Scientist: The target is the molybdopterin synthase sulfur carrier subunit from the Terrabacteria group.

Target sequence: MNVTVKLFAQHRAAAGVSELEVGLAAGATARDAVAAVVERFGEIDPRGSMIAVNSRYAKPDQELAESDEVAILPPVSGG

Starting minibinder: SREEMLRIARRLAEKVKEEFGGLRAEISVDNDSFSLVLNFDEDERIALIIDIALKDGKYYVWYNISSPKIEKEKLREILKKVLDEFGVDYEIIN

Modelled complex:
């Protein structure tokens, strides 16, 4: 299945793109989408990042569906 | 500077919350960039993300609107007014 991953802040800068399509196995989770992006862009450090699926905050174990939009957001600790 | 970026981010959050209402803002700052994530207080759904990067003394602004309640032209007006207020060089990319 395919999902769209959107990147922001330091993750967007590290990858050099703001979004990409990611192919995942059936039953893949939000964590799997993040892992796939990190594998492709080794400069991304996902620690402390939040995940949103279809504009709602998601747990790493949340199962994804075809054409879901996954956002990898910077850590909430501002400043 | 990081201090300047934080002041801009806080001002943007203030103006966006004033204009659209019902939003809570979270700020994340890194070396030469920051993000402002605004979500609805009521259900924590993400409404808007504003990314700003500083490169060679110029601010590059990008935004992602996730709710129809966020009117694009009003958001762009707020971005311009705030950045003009700080007297910085900037470009809104999208």
């Amino acid at each position: 299945m395919n999902v769209t991953v959107k990147l922001f802040a330091q993750h967007r800068a590290a990858a050099g793109v703001s979004e990409l399509e990611v192919g995942l196995a059936a039953g893949a989770t939000a964590r799997d989408a993040v892992a796939a992006v990190v594998e492709r862009f080794g400069e991304i450090d996902p620690r402390g990042s939040m995940i949103a699926v279809n504009s709602r905050y998601a747990k790493p174990d949340q199962e994804l569906a075809e054409s879901d939009e996954v956002a990898i957001l910077p850590p909430v600790s501002g400043g | 500077s990081r201090e300047e970026m934080l002041r801009i981010a806080r001002r943007l959050a203030e103006k966006v919350k004033e204009e659209f209402g019902g939003l809570r803002a979270e700020i994340s700052v890194d070396n030469d960039s920051f993000s402002l994530v605004l979500n609805f207080d009521e259900d924590e759904r993400i409404a808007l993300i504003i990314d700003i990067a500083l490169k060679d003394g110029k601010y590059y602004v990008w935004y992602n609107i996730s709710s129809p309640k966020i009117e694009k032209e009003k958001l762009r007006e707020i971005l311009k007014k705030v950045l003009d207020e700080f007297g910085v060089d900037y470009e809104i990319i999208n």

Every structure and every effect on binding here is a model's prediction, not a measurement.

Hypothetically, would N39S, in the binder's second strand, make it worse or better at binding the target?

Colleague: Neither, by prediction. Asparagine and serine both only graze the target's Tyr57, so shortening the side chain probably gives up little. The binder's Glu26 gains a hydrogen bond to that tyrosine without evident benefit. The starting design remains the template for the next step.

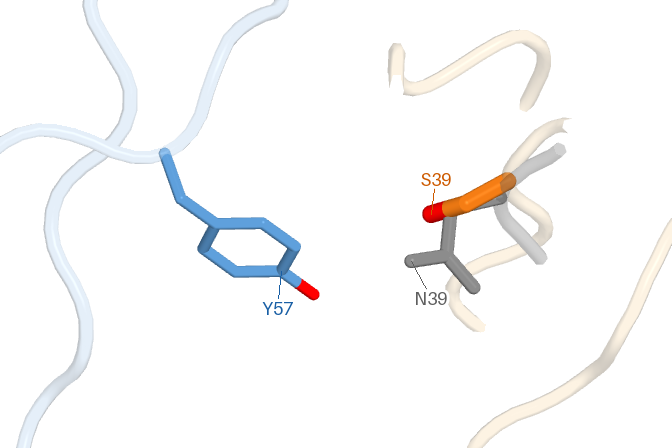
N39S beside the target's Tyr57, with the old side chain gray, the new one orange and the target residue blue. These views use one predicted model apiece and draw its polar contacts as dashes; the text goes by what most predictions agree on, which may be fewer bonds.

Scientist: Describe the change in predicted affinity from R2N, in the first helix, together with D51A, in the third strand.

Colleague: Predicted affinity falls, so neither is kept. The binder's Arg2 only brushes the target's Gly79, whereas its Asp51 lies against the target's Phe8, hydrogen-bonds to the Ala9 backbone and forms a salt bridge with Arg12. The variant cannot be placed reliably. Losing the carboxylate is the likelier cause, though the changes come together.

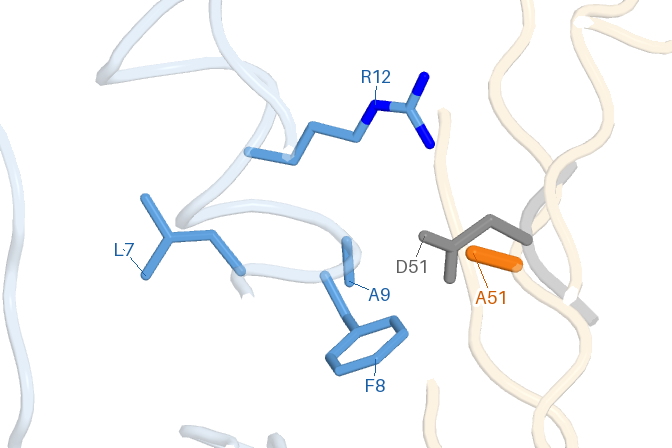
D51A with the target's Phe8, Ala9 and Arg12.

Scientist: How does V37M, in the second strand, alter the interaction with the target?

Colleague: It leaves the predicted strength about the same, and the template stands. Valine scarcely reaches the target's Tyr57, while the longer methionine meets its Met50 and Leu73. However, the binder's Asp43 loses a salt bridge to the target's Arg56, and its Ile46 stops resting against the target's Ser55, perhaps cancelling the gain.

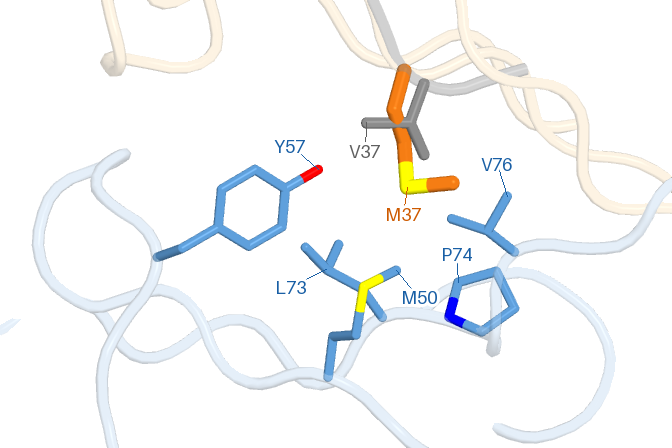
V37M with the target's Met50, Tyr57 and Leu73.

Scientist: What do S35M, in the second strand, and N64D, in the fourth, do to affinity?

Colleague: They raise predicted affinity greatly, and both enter the template. Where serine makes only glancing contact, Met35 settles against the target's hydrophobic Phe8, Leu73 and Pro74. Asp64 turns a hydrogen bond with the target's Lys6 into a salt bridge. Elsewhere, the binder's Ser28 shifts from the target's Pro74 to Val76, its Asn39 hydrogen-bonds to the target's Tyr57, and its Asp43 loses the salt bridge. Burying nonpolar surface and pairing charges could both help, but their shares cannot be separated.

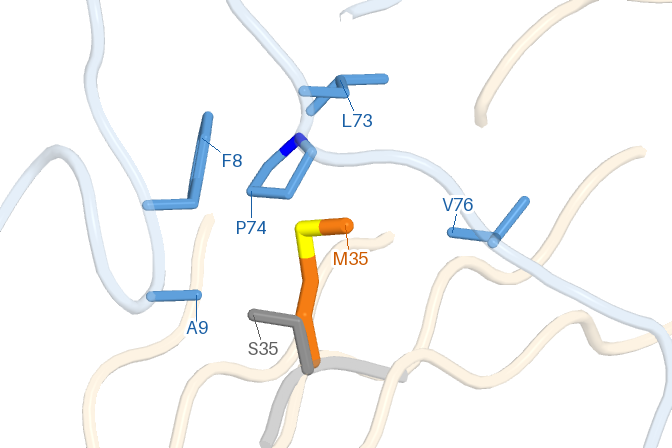
S35M with the target's Phe8, Leu73 and Pro74.

Scientist: What's the likely effect of M35W combined with A53L, in the third strand?

Colleague: Likely a large loss in binding, so both are dropped. Tryptophan touches the target's Ala9 and Pro74 but gives up methionine's hold on Phe8 and Leu73, and the binder's Asn39 loses its hydrogen bond. Leu53 reaches the target's Arg12 and Ala13, where alanine only skims Arg12. The rigid indole may fit poorly, though leucine could share the blame.

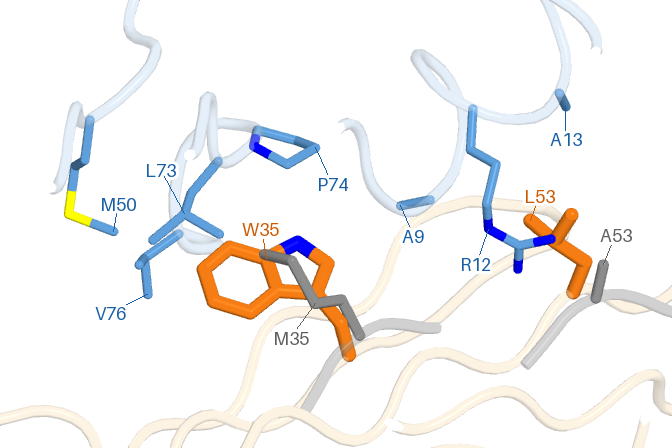
M35W and A53L with the target's Ala9, Arg12, Ala13, Leu73 and Pro74.

Scientist: Would F34A, in the second strand, make binding worse or better?

Colleague: Better, as modelled, and Ala34 joins the template. Phenylalanine has no lasting contact with the target, and alanine merely brushes its Ala9. The binder's Ser33 now rests on that alanine, while its Asp64 leaves the target's Phe8. Removing bulk may let the strand settle differently, but the contacts offer no clear explanation.

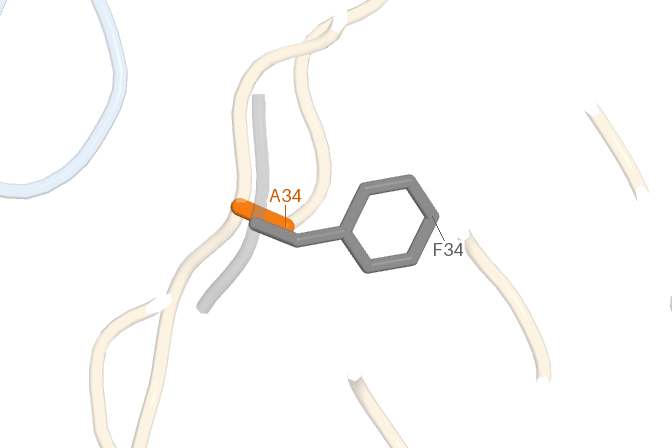
F34A, with no target residue near enough to be drawn.

Scientist: Describe what happens to predicted affinity with A53D, in the third strand.

Colleague: It falls, and the template keeps Ala53. Aspartate replaces a faint contact with the target's Arg12 by a salt bridge, so the contacts don't explain the loss. Possibly, stripping water from another carboxylate near the binder's Asp51 costs more than the pairing returns.

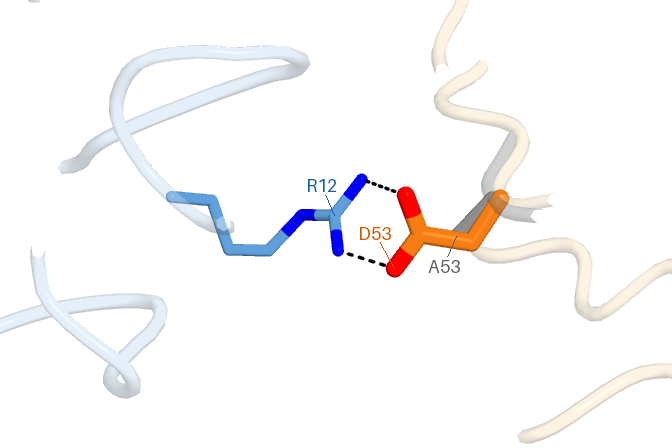
A53D with the target's Arg12.

Scientist: How does I27V, in the first strand, alter the interaction?

Colleague: Its computed strength is essentially unaltered, so Ile27 stays. Isoleucine lightly touches the target's Val76 and Ser77, and valine makes a backbone hydrogen bond with Ser77. A bond between backbones needs no particular side chain, which may be why these similar residues fare alike.

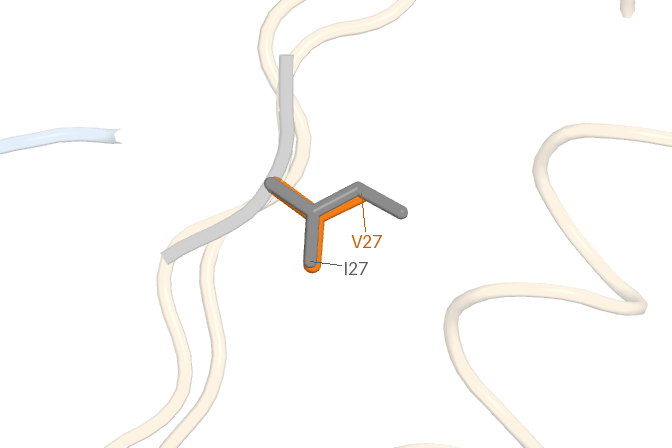
I27V, with no target residue drawn.

Scientist: What does W62R, in the fourth strand, do to affinity?

Colleague: It raises predicted affinity, and Arg62 is carried forward. In the template, tryptophan has no persistent target contact. Arginine sits near the target's Arg12, which would ordinarily mean repulsion, although the binder's Asp51 now nestles against that residue too. A polar side chain may suit this spot better, but the contacts leave the gain largely unexplained.

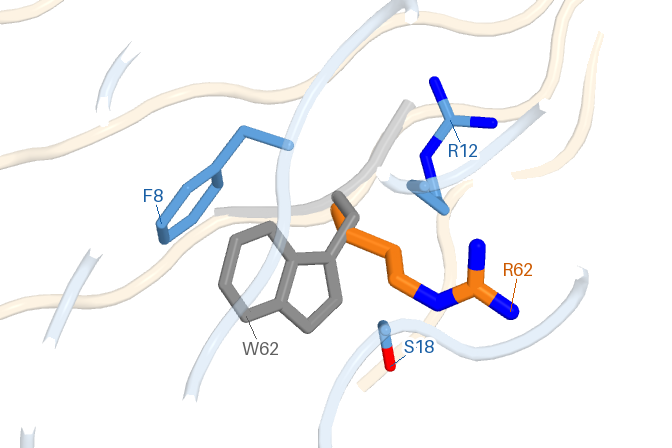
W62R with the target's Phe8, Arg12 and Ser18.

Scientist: What's the likely effect of S33T, in the second strand, with E44G, in the loop after it?

Colleague: Likely no real change, and neither is adopted. Threonine keeps serine's contact with the target's Ala9 and adds a hydrogen bond to the Gln10 backbone. Position 44 hardly meets the target's Tyr57 either way. The binder's Ile46, Arg62 and Asp64 gain packing, but its Ile52 loses a backbone hydrogen bond to the target's Arg12, so the effects may balance.

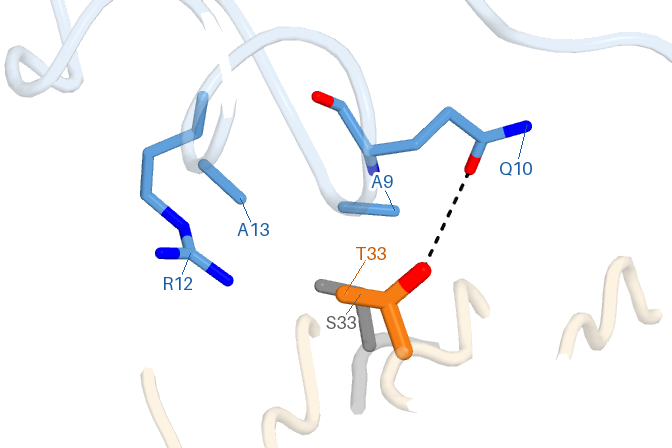
S33T with the target's Ala9, Gln10 and Arg12.

Scientist: Hypothetically, would M35R make this binder worse or better?

Colleague: Far worse, by prediction, so Met35 stays. Methionine covers the target's Phe8, Leu73 and Pro74, whereas the arginine variant finds no dependable binding position. Burying a charge against that nonpolar patch is probably costly. Together with the tryptophan step, this suggests that both shape and hydrophobicity matter here.

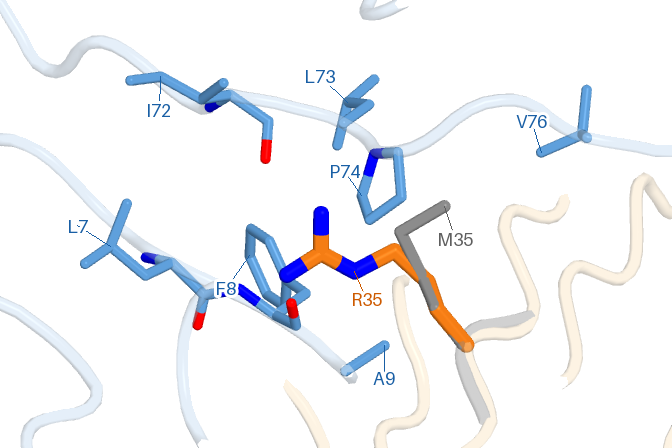
M35R overlaid on the template's pose, with the target's Phe8, Leu73 and Pro74.

Scientist: Describe the change in predicted affinity from S33H and N39L, both in the second strand.

Colleague: Predicted affinity rises, and the template takes both. Histidine extends serine's contact with the target's Ala9 to Gln10. Leucine trades asparagine's hydrogen bond to the target's Tyr57 for nonpolar contact, while the binder's Glu26 leans on that tyrosine and hydrogen-bonds to it, plausibly satisfying both ring and hydroxyl. The binder's Asp43 gains a backbone hydrogen bond with the target's Arg56, though its Ile46, Asp51 and Ile52 lose some contact. Neither change can be credited alone.

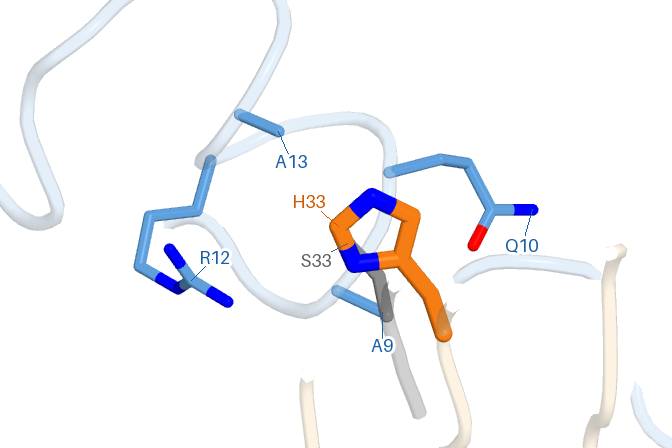
S33H with the target's Ala9, Gln10 and Arg12.

Scientist: How does I46T, in the loop before the third strand, alter the interaction?

Colleague: The predicted interaction is greatly diminished, so Ile46 is retained. Threonine preserves the backbone hydrogen bond with the target's Ser55 but lacks isoleucine's close fit against it. The binder's Arg45 and Ser66 also let go of that serine, and a new hydrogen bond from its Asp30 to the target's Gln10 does not compensate. The larger, nonpolar isoleucine may hold this whole region in place.

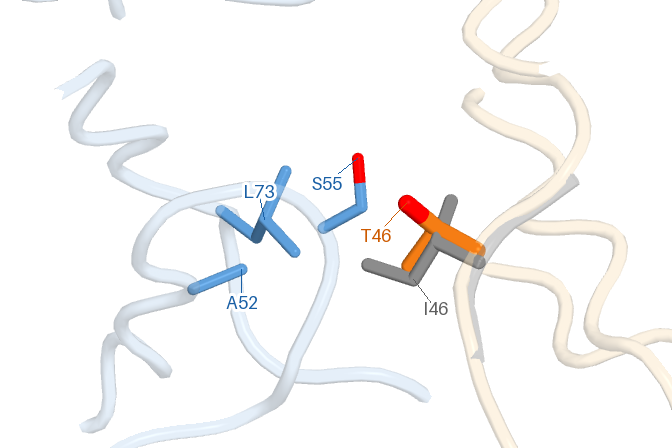
I46T with the target's Ala52, Ser55 and Leu73.

Scientist: What do R45P, in that same loop, and D51K, in the third strand, do to affinity?

Colleague: They lower predicted affinity sharply, and both are discarded. In the template, Arg45 lies along the target's Ser55 and Arg56, while Asp51 engages the target's Phe8, Ala9 and Arg12. The variant yields no trustworthy complex. Lysine would put a positive charge near Arg12, and proline could distort the loop, so either or both may be responsible.

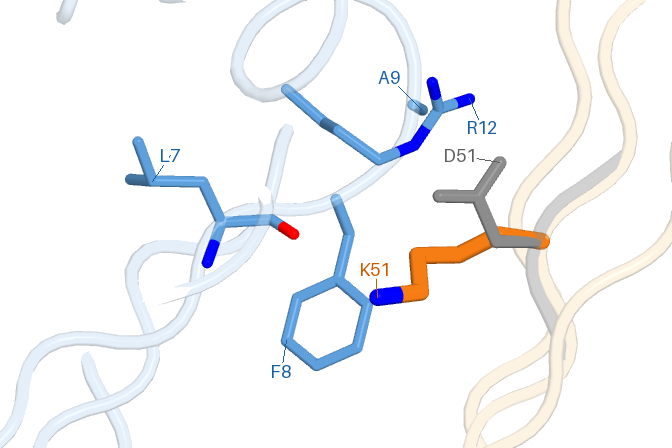
D51K overlaid on the template's pose, with the target's Phe8, Ala9 and Arg12.

Scientist: What's the likely effect of R62W with D64F, both in the fourth strand?

Colleague: Likely a loss in binding, leaving the template as it is. Tryptophan touches the target's Arg12 as arginine does, without the like charge. Phe64 keeps contact with the target's Phe8 but forfeits the salt bridge to Lys6. In the binder's loop, Glu44 engages the target's Tyr57, while Asp43 and Arg45 lose contacts. The missing Lys6 pairing probably matters, but this step also undoes the favorable W62R.

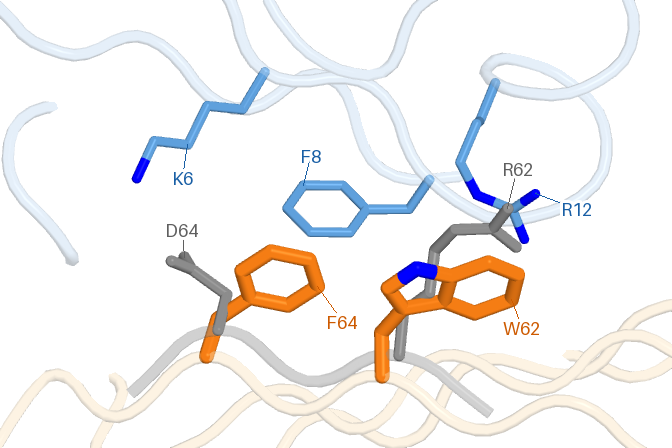
R62W and D64F with the target's Lys6, Phe8 and Arg12.

Scientist: Would R10N, in the first helix, make binding worse or better?

Colleague: Neither, as computed, and the binder keeps Arg10. Neither side chain stays in touch with the target, so removing this charge presumably matters little to the interface.

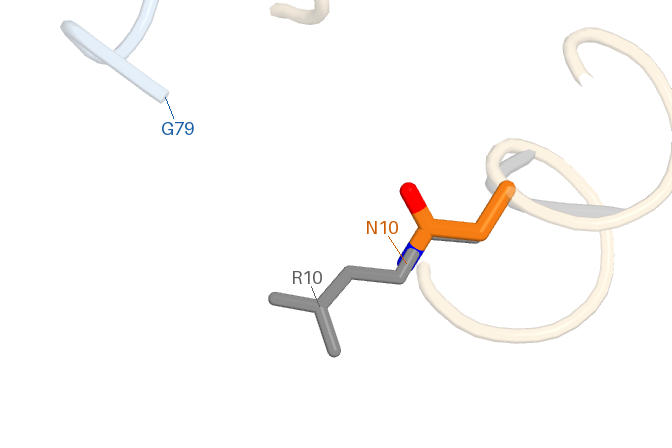
R10N with the target's Gly79.

Scientist: Which design comes out best overall?

Colleague: The template carrying S33H, F34A, S35M, N39L, W62R and N64D. It is predicted to bind far better than the starting design, with a confidently modelled interface.

Its sequence: SREEMLRIARRLAEKVKEEFGGLRAEISVDNDHAMLVLLFDEDERIALIIDIALKDGKYYVRYDISSPKIEKEKLREILKKVLDEFGVDYEIIN

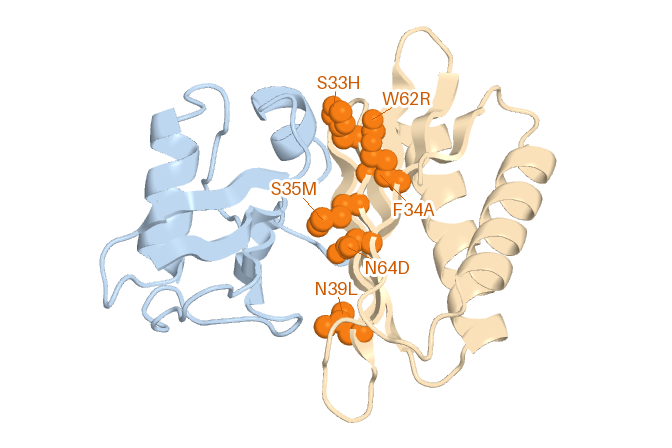
The final complex, with the target pale blue, the binder pale orange and the side chains that differ from the start as orange spheres.

Scientist: So what does this target want from a binder?

Colleague: The predictions favor a flexible hydrophobic side chain at binder position 35, methionine here, against the target's Phe8, Leu73 and Pro74, with the binder's Ile49 also covering that phenylalanine. Beside this patch, they favor aspartates at binder positions 51 and 64 to pair with the target's Arg12 and Lys6, although that evidence comes from paired changes.

They also favor nonpolar isoleucine at 46 against the target's Ser55, small alanine at 34 and arginine over tryptophan at 62. Around the edges, the binder's Leu39 and Glu26 meet the target's Tyr57, its His33 meets the target's Ala9 and Gln10, and its Asp43 pairs with the target's Arg56.

They argue against arginine at 35, and probably a bulky ring there too, against threonine at 46, and against giving up the acids at 51 and 64. An added contact is no guarantee of improvement: aspartate at 53 forms a salt bridge and still lowers predicted affinity.